A tyrosine in a loop between helix and strand lies at the heart of this site on a DUF1367 family protein from Bacteroidales. The binder was a nanobody, numbered here sequentially along its chain. All structures and binding effects were computed, and none should be taken as an experimental result.

Target: MFNSTRQLTMDIYCKVTQYGLVPLYNTDLELKKHLKIGNVVKCKVSNPRNYEHHKKFFALVRLTFDNLPLPLVEKWHIHNEQDMLRRFKRDLGYFTNTLNEYGEHEIEYLSISFAAMEQHEFEKFYNQCIDLVLNKYIKGIDKDDLITEIEEFK

Starting nanobody: QVQLQESGGGLVQAGGSLRLSCAASGSVARINIMGWYRQAPGKEREQVAGISSGDYTEYADSVKGRFTISRDNDTVYLQMNSLKPEDTAVYYCAAAKNYRFWEGDGADYWGQGTQVTVSS

A model of the two together, with the target as the first chain:
């Protein structure tokens, strides 16, 4: 049984290139995968209001993904940065959990885009993610070292 | 559709310990975060501690190092050590369906409250 396709609005950060708009980070590329080749879409293009904020978060997700201990990678099936982001959300409660008509759980992870979340809410989420990395995901790293790596991430 | 039942409150001497329990029942699959609030006479209700379904925890600054929140399935515990008279309050178990629990906006479900009194 298939469901009707719903029209979704998404925020994808892109770099302007001579060929067009290209997803800026791997998390943006993963979001683009929801668009079917050949489909016509309407795009609203704007300069990002909080690019430094987005950059720091991307760096945190990437650094965590790159350094996640293998046992956790295998336990949680973390194959890419989007899986890492979903793990952050799952551990912190940033999802909704409902029962479908068959009694099965459906999990929908909350969007962390600027359009879906106020700046102070995002800052709280970001700091919670830092706490998870230090205390659960990658034990033994120093908080100041992690922050420095994030701020120096290219 | 979710009921929260607290237990473990009471009277204790300063420096003592108490362990509060909160059992959740009903449609518990939608609960992402559980925790504790407290309200002392004449004061606003304040968040004490919370724990997510992924076992992430947060504490109010006033209780860090003295209180420990933990979870076993649908039951949440608050171990309160080194109790002070300032900890005297009605303690409420709270449960939330989403992250707004961390924002201090309250919770979707509340217990009836249990009194904790710490004497000098």
């Amino acid at each position: 049984m298939f469901n009707s396709t719903r029209q979704l609005t998404m925020d994808i950060y892109c770099k302007v290139t001579q060929y067009g708009l290209v997803p800026l980070y791997n998390t943006d590329l993963e979001l683009k995968k929801h668009l079917k080749i050949g489909n016509v879409v309407k795009c609203k293009v704007s300069n990002p209001r909080n690019y430094e904020h987005h950059k720091k978060f991307f760096a945190l997700v990437r650094l965590t993904f790159d350094n996640l201990p293998l046992p956790l990678v295998e336990k949680w099936h973390i194959h890419n940065e989007q899986d890492m982001l979903r793990r952050f959300k799952r551990d912190l409660g940033y999802f909704t959990n409902t029962l479908n008509e068959y009694g099965e759980h459906e999990i929908e992870y909350l969007s962390i885009s600027f359009a879906a979340m106020e700046q102070h809410e995002f800052e709280k989420f970001y700091n919670q993610c830092i706490d998870l990395v230090l205390n659960k995901y990658i034990k033994g790293i120093d908080k100041d070292d992690l922050i420095t790596e994030i701020e120096e991430f290219k | 559709q979710v009921q929260l039942q607290e237990s473990g409150g009471g009277l204790v001497q300063a420096g003592g310990s108490l362990r509060l329990s909160c059992a959740a029942s009903g449609s518990v699959a939608r609960i992402n975060i559980m925790g504790w609030y407290r309200q002392a006479p004449g004061k606003e209700r304040e968040q004490v501690a919370g724990i997510s379904s992924g076992d992430y925890t947060e504490y109010a600054d006033s209780v860090k190092g003295r209180f420990t929140i933990s979870r076993d399935n649908d039951t949440v515990y608050l171990q309160m050590n080194s109790l002070k008279p300032e900890d005297t309050a009605v303690y409420y178990c709270a449960a939330a369906k989403n992250y707004r629990f961390w924002e201090g906006d309250g919770a979707d479900y509340w217990g009836q409250g249990t009194q904790v009194t710490v004497s000098s």

That tyrosine, the target's Tyr94, met the nanobody's CDR3. CDR2 lay against the helical residues Leu92, Gln128 and Leu132, while CDR1 reached the strand carrying Phe95.

## Trial 1: position 56

In CDR2, tyrosine 56 was changed to tryptophan. The tyrosine had rested against the target's Leu92, Gln128 and Leu132 and hydrogen-bonded to Asp131. The mutant ranked far worse and was dropped. It could not be placed reliably, but the larger indole may have fitted poorly between the helices.

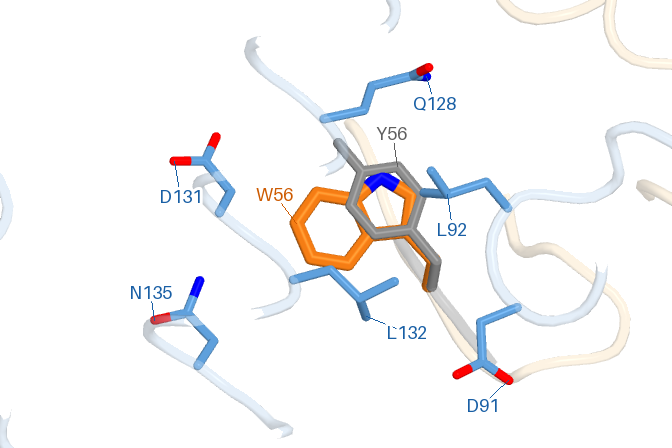
Tyrosine 56 to tryptophan near Leu92, Gln128, Asp131 and Leu132, with the old side chain gray, the new one orange and target residues blue. The close-ups each come from a single predicted structure, whose polar contacts are dashed; the text follows the consensus of the predictions, so the two can differ.

## Trial 2: position 53

Serine 53, which only grazed the target's Arg90 and Phe95, went to tyrosine. This gave a better predicted binder, which became the baseline. The new ring made no consistent contact with the target, so the contacts left the gain unexplained.

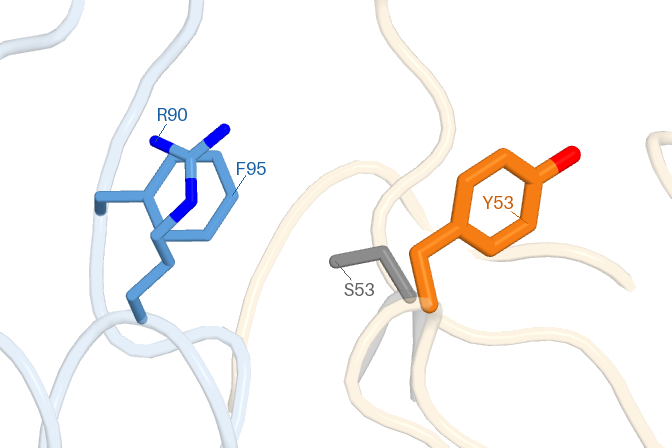
Serine 53 to tyrosine, with the target's Arg90 and Phe95.

## Trial 3: positions 29, 54, 58 and 99

This trial combined alanine 29 to leucine, glycine 54 to leucine, glutamate 58 to aspartate and tyrosine 99 to arginine. The backbones of Ala29 and Gly54 had hydrogen-bonded to the target's Asn97 and Lys136, respectively. Glu58 had engaged Lys124 and Gln128, and Tyr99 had touched Tyr94, Leu110 and Glu121. The set was expected to reduce affinity sharply and was discarded. No dependable pose emerged, and no single mutation could be blamed.

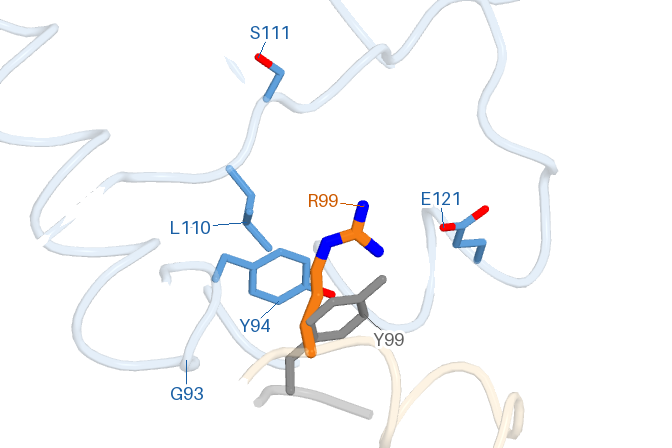
Tyrosine 99 to arginine near the target's Tyr94, Leu110 and Glu121.

## Trial 4: position 58

Glutamate 58 to leucine replaced the carboxylate that formed a salt bridge with the target's Lys124 and a hydrogen bond with Gln128. Predicted binding fell steeply, and the baseline stood. The pose was uncertain, though leucine could have supplied neither polar interaction, a likely cause.

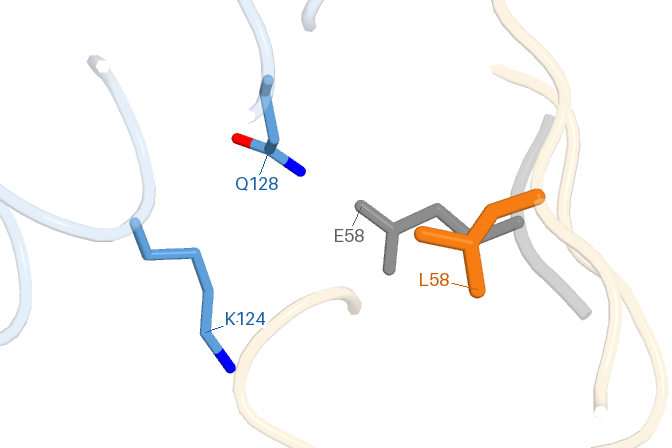
Glutamate 58 to leucine beside the target's Lys124 and Gln128.

## Trial 5: position 99

In CDR3, tyrosine 99 became tryptophan. The tyrosine had lain against the target's Tyr94, Leu110 and Glu121, also hydrogen-bonding to that glutamate. The result was a much poorer predicted binder, and it was not kept. Its placement was unreliable; perhaps, in this background, nothing made up for losing the hydroxyl.

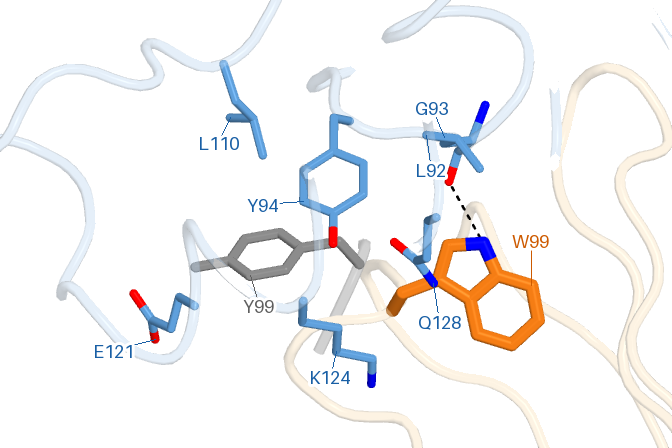
Tyrosine 99 to tryptophan among the target's Tyr94, Leu110 and Glu121.

## Trial 6: position 99

Tyrosine 99 to methionine put a flexible chain where the ring had met the same target residues. It ranked far worse, so tyrosine stayed. No convincing pose was found, but methionine offered neither a flat aromatic face nor a hydroxyl, and either might have mattered.

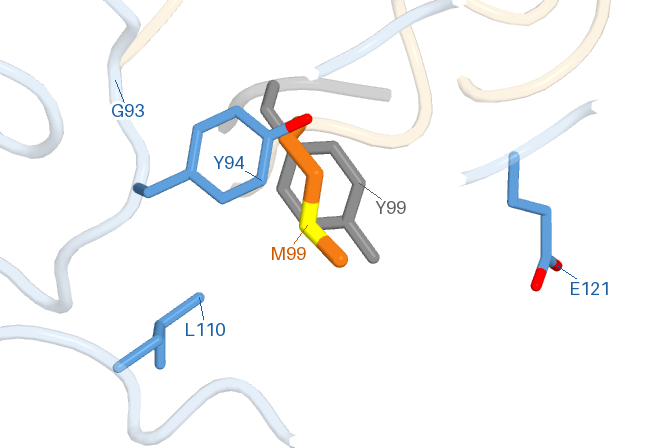
Tyrosine 99 to methionine near the target's Tyr94, Leu110 and Glu121.

## Trial 7: positions 52, 97, 99 and 103

Serine 52 to threonine came with lysine 97 to phenylalanine, tyrosine 99 to tryptophan and glutamate 103 to tryptophan. Ser52 had touched the target's Leu92 and hydrogen-bonded to the Asp91 backbone, while Lys97 had brushed Phe95. Tyr99 had met Tyr94, Leu110 and Glu121, and Glu103 had also leaned on Glu121. Together they were expected to enhance affinity greatly, and all were carried forward.

Thr52 and Phe97 behaved much like their predecessors. Trp99 covered the target's Tyr94, Phe95, Thr96 and Leu110. Trp103 hydrogen-bonded to Tyr94 and spread across it, Leu110, Met117, Glu121 and Lys124. The nanobody's Arg100 lost its salt bridge to Glu121. Broader burial and the removal of an acid beside Glu121 plausibly helped, although credit could not be apportioned. Since Trp99 alone had fared badly, its value apparently depended on the accompanying mutations.

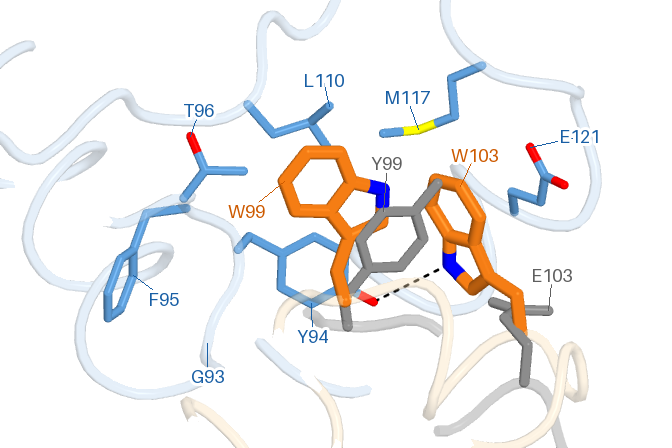
Tyrosine 99 to tryptophan and glutamate 103 to tryptophan around the target's Tyr94, Phe95, Leu110, Met117 and Glu121.

## Trial 8: position 33

Isoleucine 33 to glycine removed a CDR1 side chain that scarcely reached the target's Leu92. The variant ranked far below the baseline and was set aside. It had no trustworthy pose. So marginal a contact hardly explained the loss; the isoleucine may instead have supported the nanobody's loops.

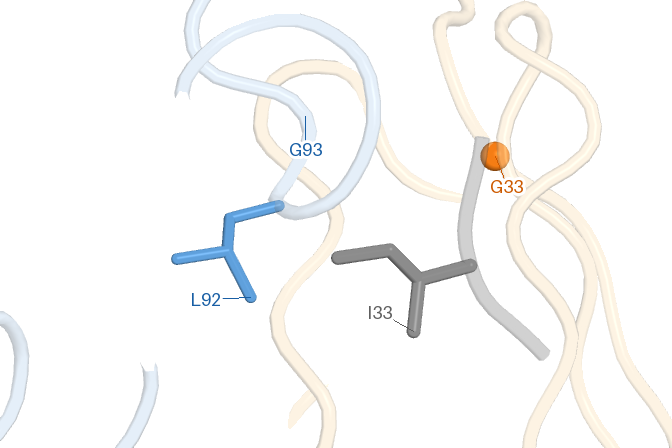
Isoleucine 33 to glycine near the target's Leu92 and Gly93.

## Trial 9: position 54

Glycine 54, whose backbone hydrogen-bonded to the target's Lys136, was changed to tyrosine. Predicted affinity improved, making this the new baseline. The backbone bond survived, and the ring settled against Arg90, Asp91 and Phe95. The nanobody's Thr52 gained contact with Asp91, while Trp103 lost Lys124. The ring probably helped by covering surface that glycine could not reach.

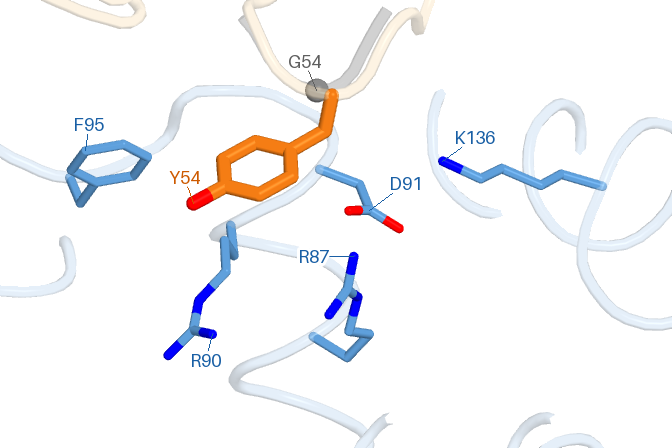
Glycine 54 to tyrosine with the target's Arg90, Asp91, Phe95 and Lys136.

## Trial 10: position 103

Tryptophan 103 to methionine replaced the indole that hydrogen-bonded to the target's Tyr94 and also touched Leu110, Met117 and Glu121. This was a poorer predicted binder, so tryptophan remained. Methionine reached Tyr94, Glu121 and Lys124 but gave up the hydrogen bond, Leu110 and Met117. A new bond from the nanobody's Tyr54 to Arg90 apparently did not compensate.

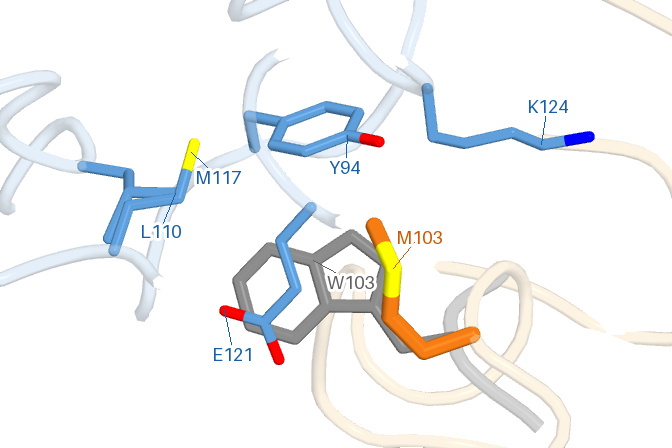
Tryptophan 103 to methionine among the target's Tyr94, Leu110, Met117, Glu121 and Lys124.

## Trial 11: position 56

Tyrosine 56, still lying against the target's Leu92, Gln128 and Leu132, went to leucine. The mutation was expected to reduce affinity substantially and was rejected. The pose was unresolved. With both smaller and larger replacements faring badly, this spot seemed to suit tyrosine's particular shape and polar tip.

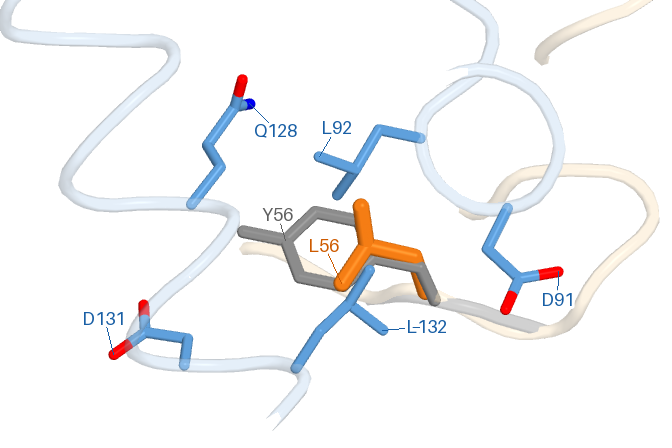
Tyrosine 56 to leucine, with the variant laid onto the earlier pose, near the target's Leu92, Gln128 and Leu132.

## Trial 12: positions 29, 54, 99 and 103

Alanine 29 to serine was combined with tyrosine 54 to glycine, tryptophan 99 to tyrosine and tryptophan 103 to arginine. Ala29 had bonded through its backbone to the target's Asn97, Tyr54 had covered Arg90, Asp91 and Phe95, and the tryptophans had shared Tyr94 and Leu110. The combination ranked far worse and went no further.

Ser29 lost the backbone bond, Gly54 kept only its bond to Lys136, and Tyr99 missed Phe95 and Thr96. Arg103 traded the indole's contacts for a salt bridge with Glu121. Elsewhere, the nanobody's Asn32 lost its bond to Phe95, and Trp102 left Tyr94. Reduced aromatic coverage probably contributed, though no mutation was isolated.

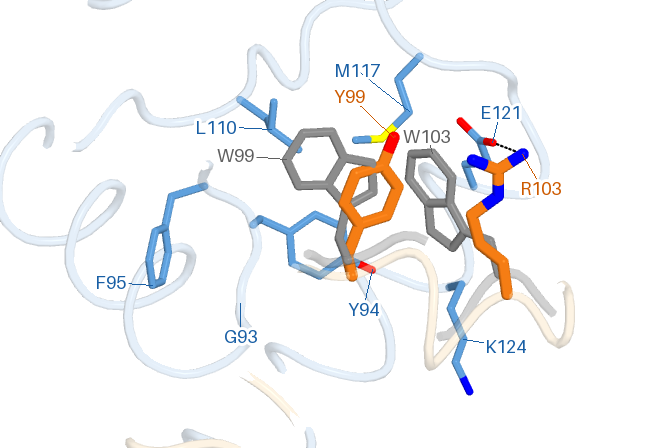
Tryptophan 99 to tyrosine and tryptophan 103 to arginine near the target's Tyr94, Phe95, Leu110 and Glu121.

## Trial 13: position 99

Tryptophan 99 to tyrosine was then made alone. The tryptophan had covered the target's Tyr94, Phe95, Thr96 and Leu110, with a main-chain hydrogen bond to Gly93. Modelled binding was far weaker, and the baseline held. Tyrosine lost Thr96 and the Gly93 bond, although the nanobody's Arg100 regained its salt bridge to Glu121. In this background, unlike that of trial 5, the larger ring apparently seated the loop better.

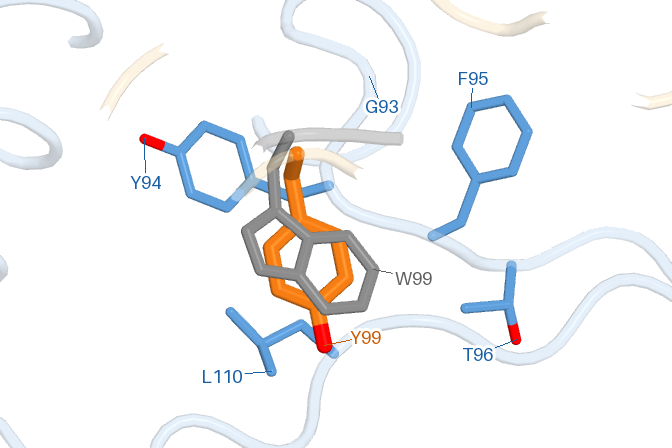
Tryptophan 99 to tyrosine beside the target's Gly93, Tyr94, Phe95, Thr96 and Leu110.

## Trial 14: position 54

Tyrosine 54 to leucine replaced the ring lying against the target's Arg90, Asp91 and Phe95. A much poorer predicted binder resulted and was discarded. Leucine retained Arg90 and Phe95 but lost Asp91 and the backbone bond to Lys136. The nanobody's Thr52 no longer nestled against Asp91 and Leu92, and Ala29 lost its bond to Asn97. Despite some new contacts, the branched side chain seemed to shift the binder unfavorably.

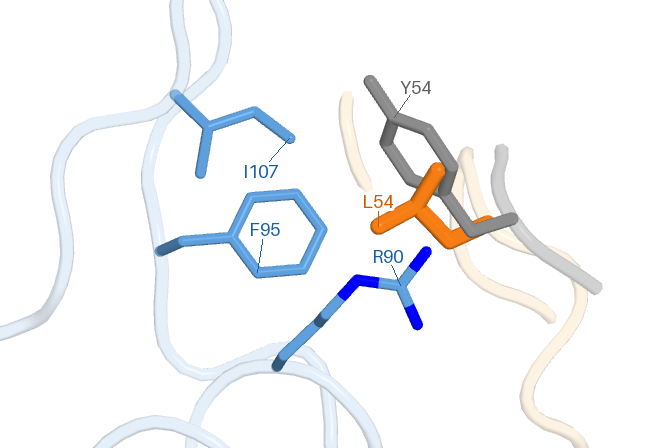
Tyrosine 54 to leucine, with the old binder laid onto the new pose, near the target's Arg90 and Phe95.

## Trial 15: position 52

Threonine 52 to serine removed a methyl group from a residue that touched the target's Asp91 and Leu92 and hydrogen-bonded to the Asp91 backbone. It ranked worse, and threonine was retained. Serine kept the hydrogen bond but lost the packing, suggesting that the methyl filled a small gap.

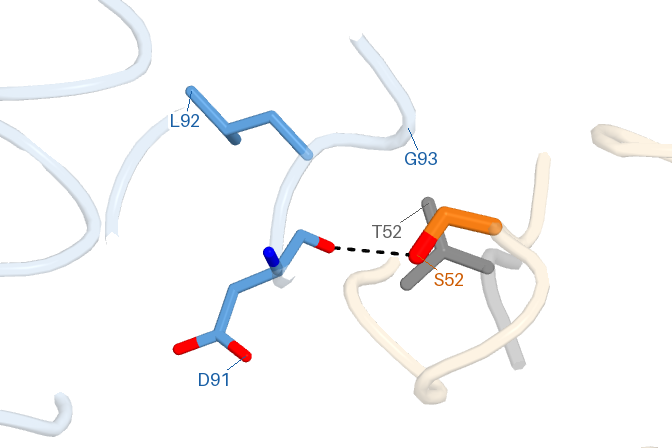
Threonine 52 to serine beside the target's Asp91, Leu92 and Gly93.

## The resulting design

The best design came from trial 9 and carried Thr52, Tyr53, Tyr54, Phe97, Trp99 and Trp103. It ranked far better than the start, with a confidently modelled interface.

Final nanobody: QVQLQESGGGLVQAGGSLRLSCAASGSVARINIMGWYRQAPGKEREQVAGITYYDYTEYADSVKGRFTISRDNDTVYLQMNSLKPEDTAVYYCAAAFNWRFWWGDGADYWGQGTQVTVSS

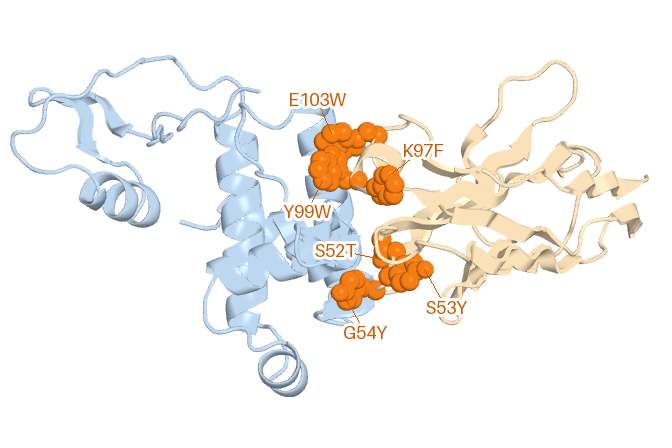
The final complex, with the target pale blue, the binder pale orange and the side chains that differ from the start as orange spheres.

## What the target wants

The predictions favored broad aromatic coverage of the target's Tyr94 and Leu110, supplied by tryptophans at nanobody positions 99 and 103, with Trp99 preferred only alongside other mutations. In CDR2 they favored threonine at 52 against Asp91 and Leu92, tyrosine at 54 over Arg90 and Phe95, tyrosine at 56 between the helices, and glutamate at 58 facing Lys124. The nanobody's Asn32 and Trp102 hydrogen-bonded to the target backbone but were never varied.

The predictions argued against swapping the interface rings for leucine or methionine, enlarging Tyr56, or making position 58 hydrophobic. They also favored keeping Ile33 and Tyr53, even though neither made much direct contact with the target.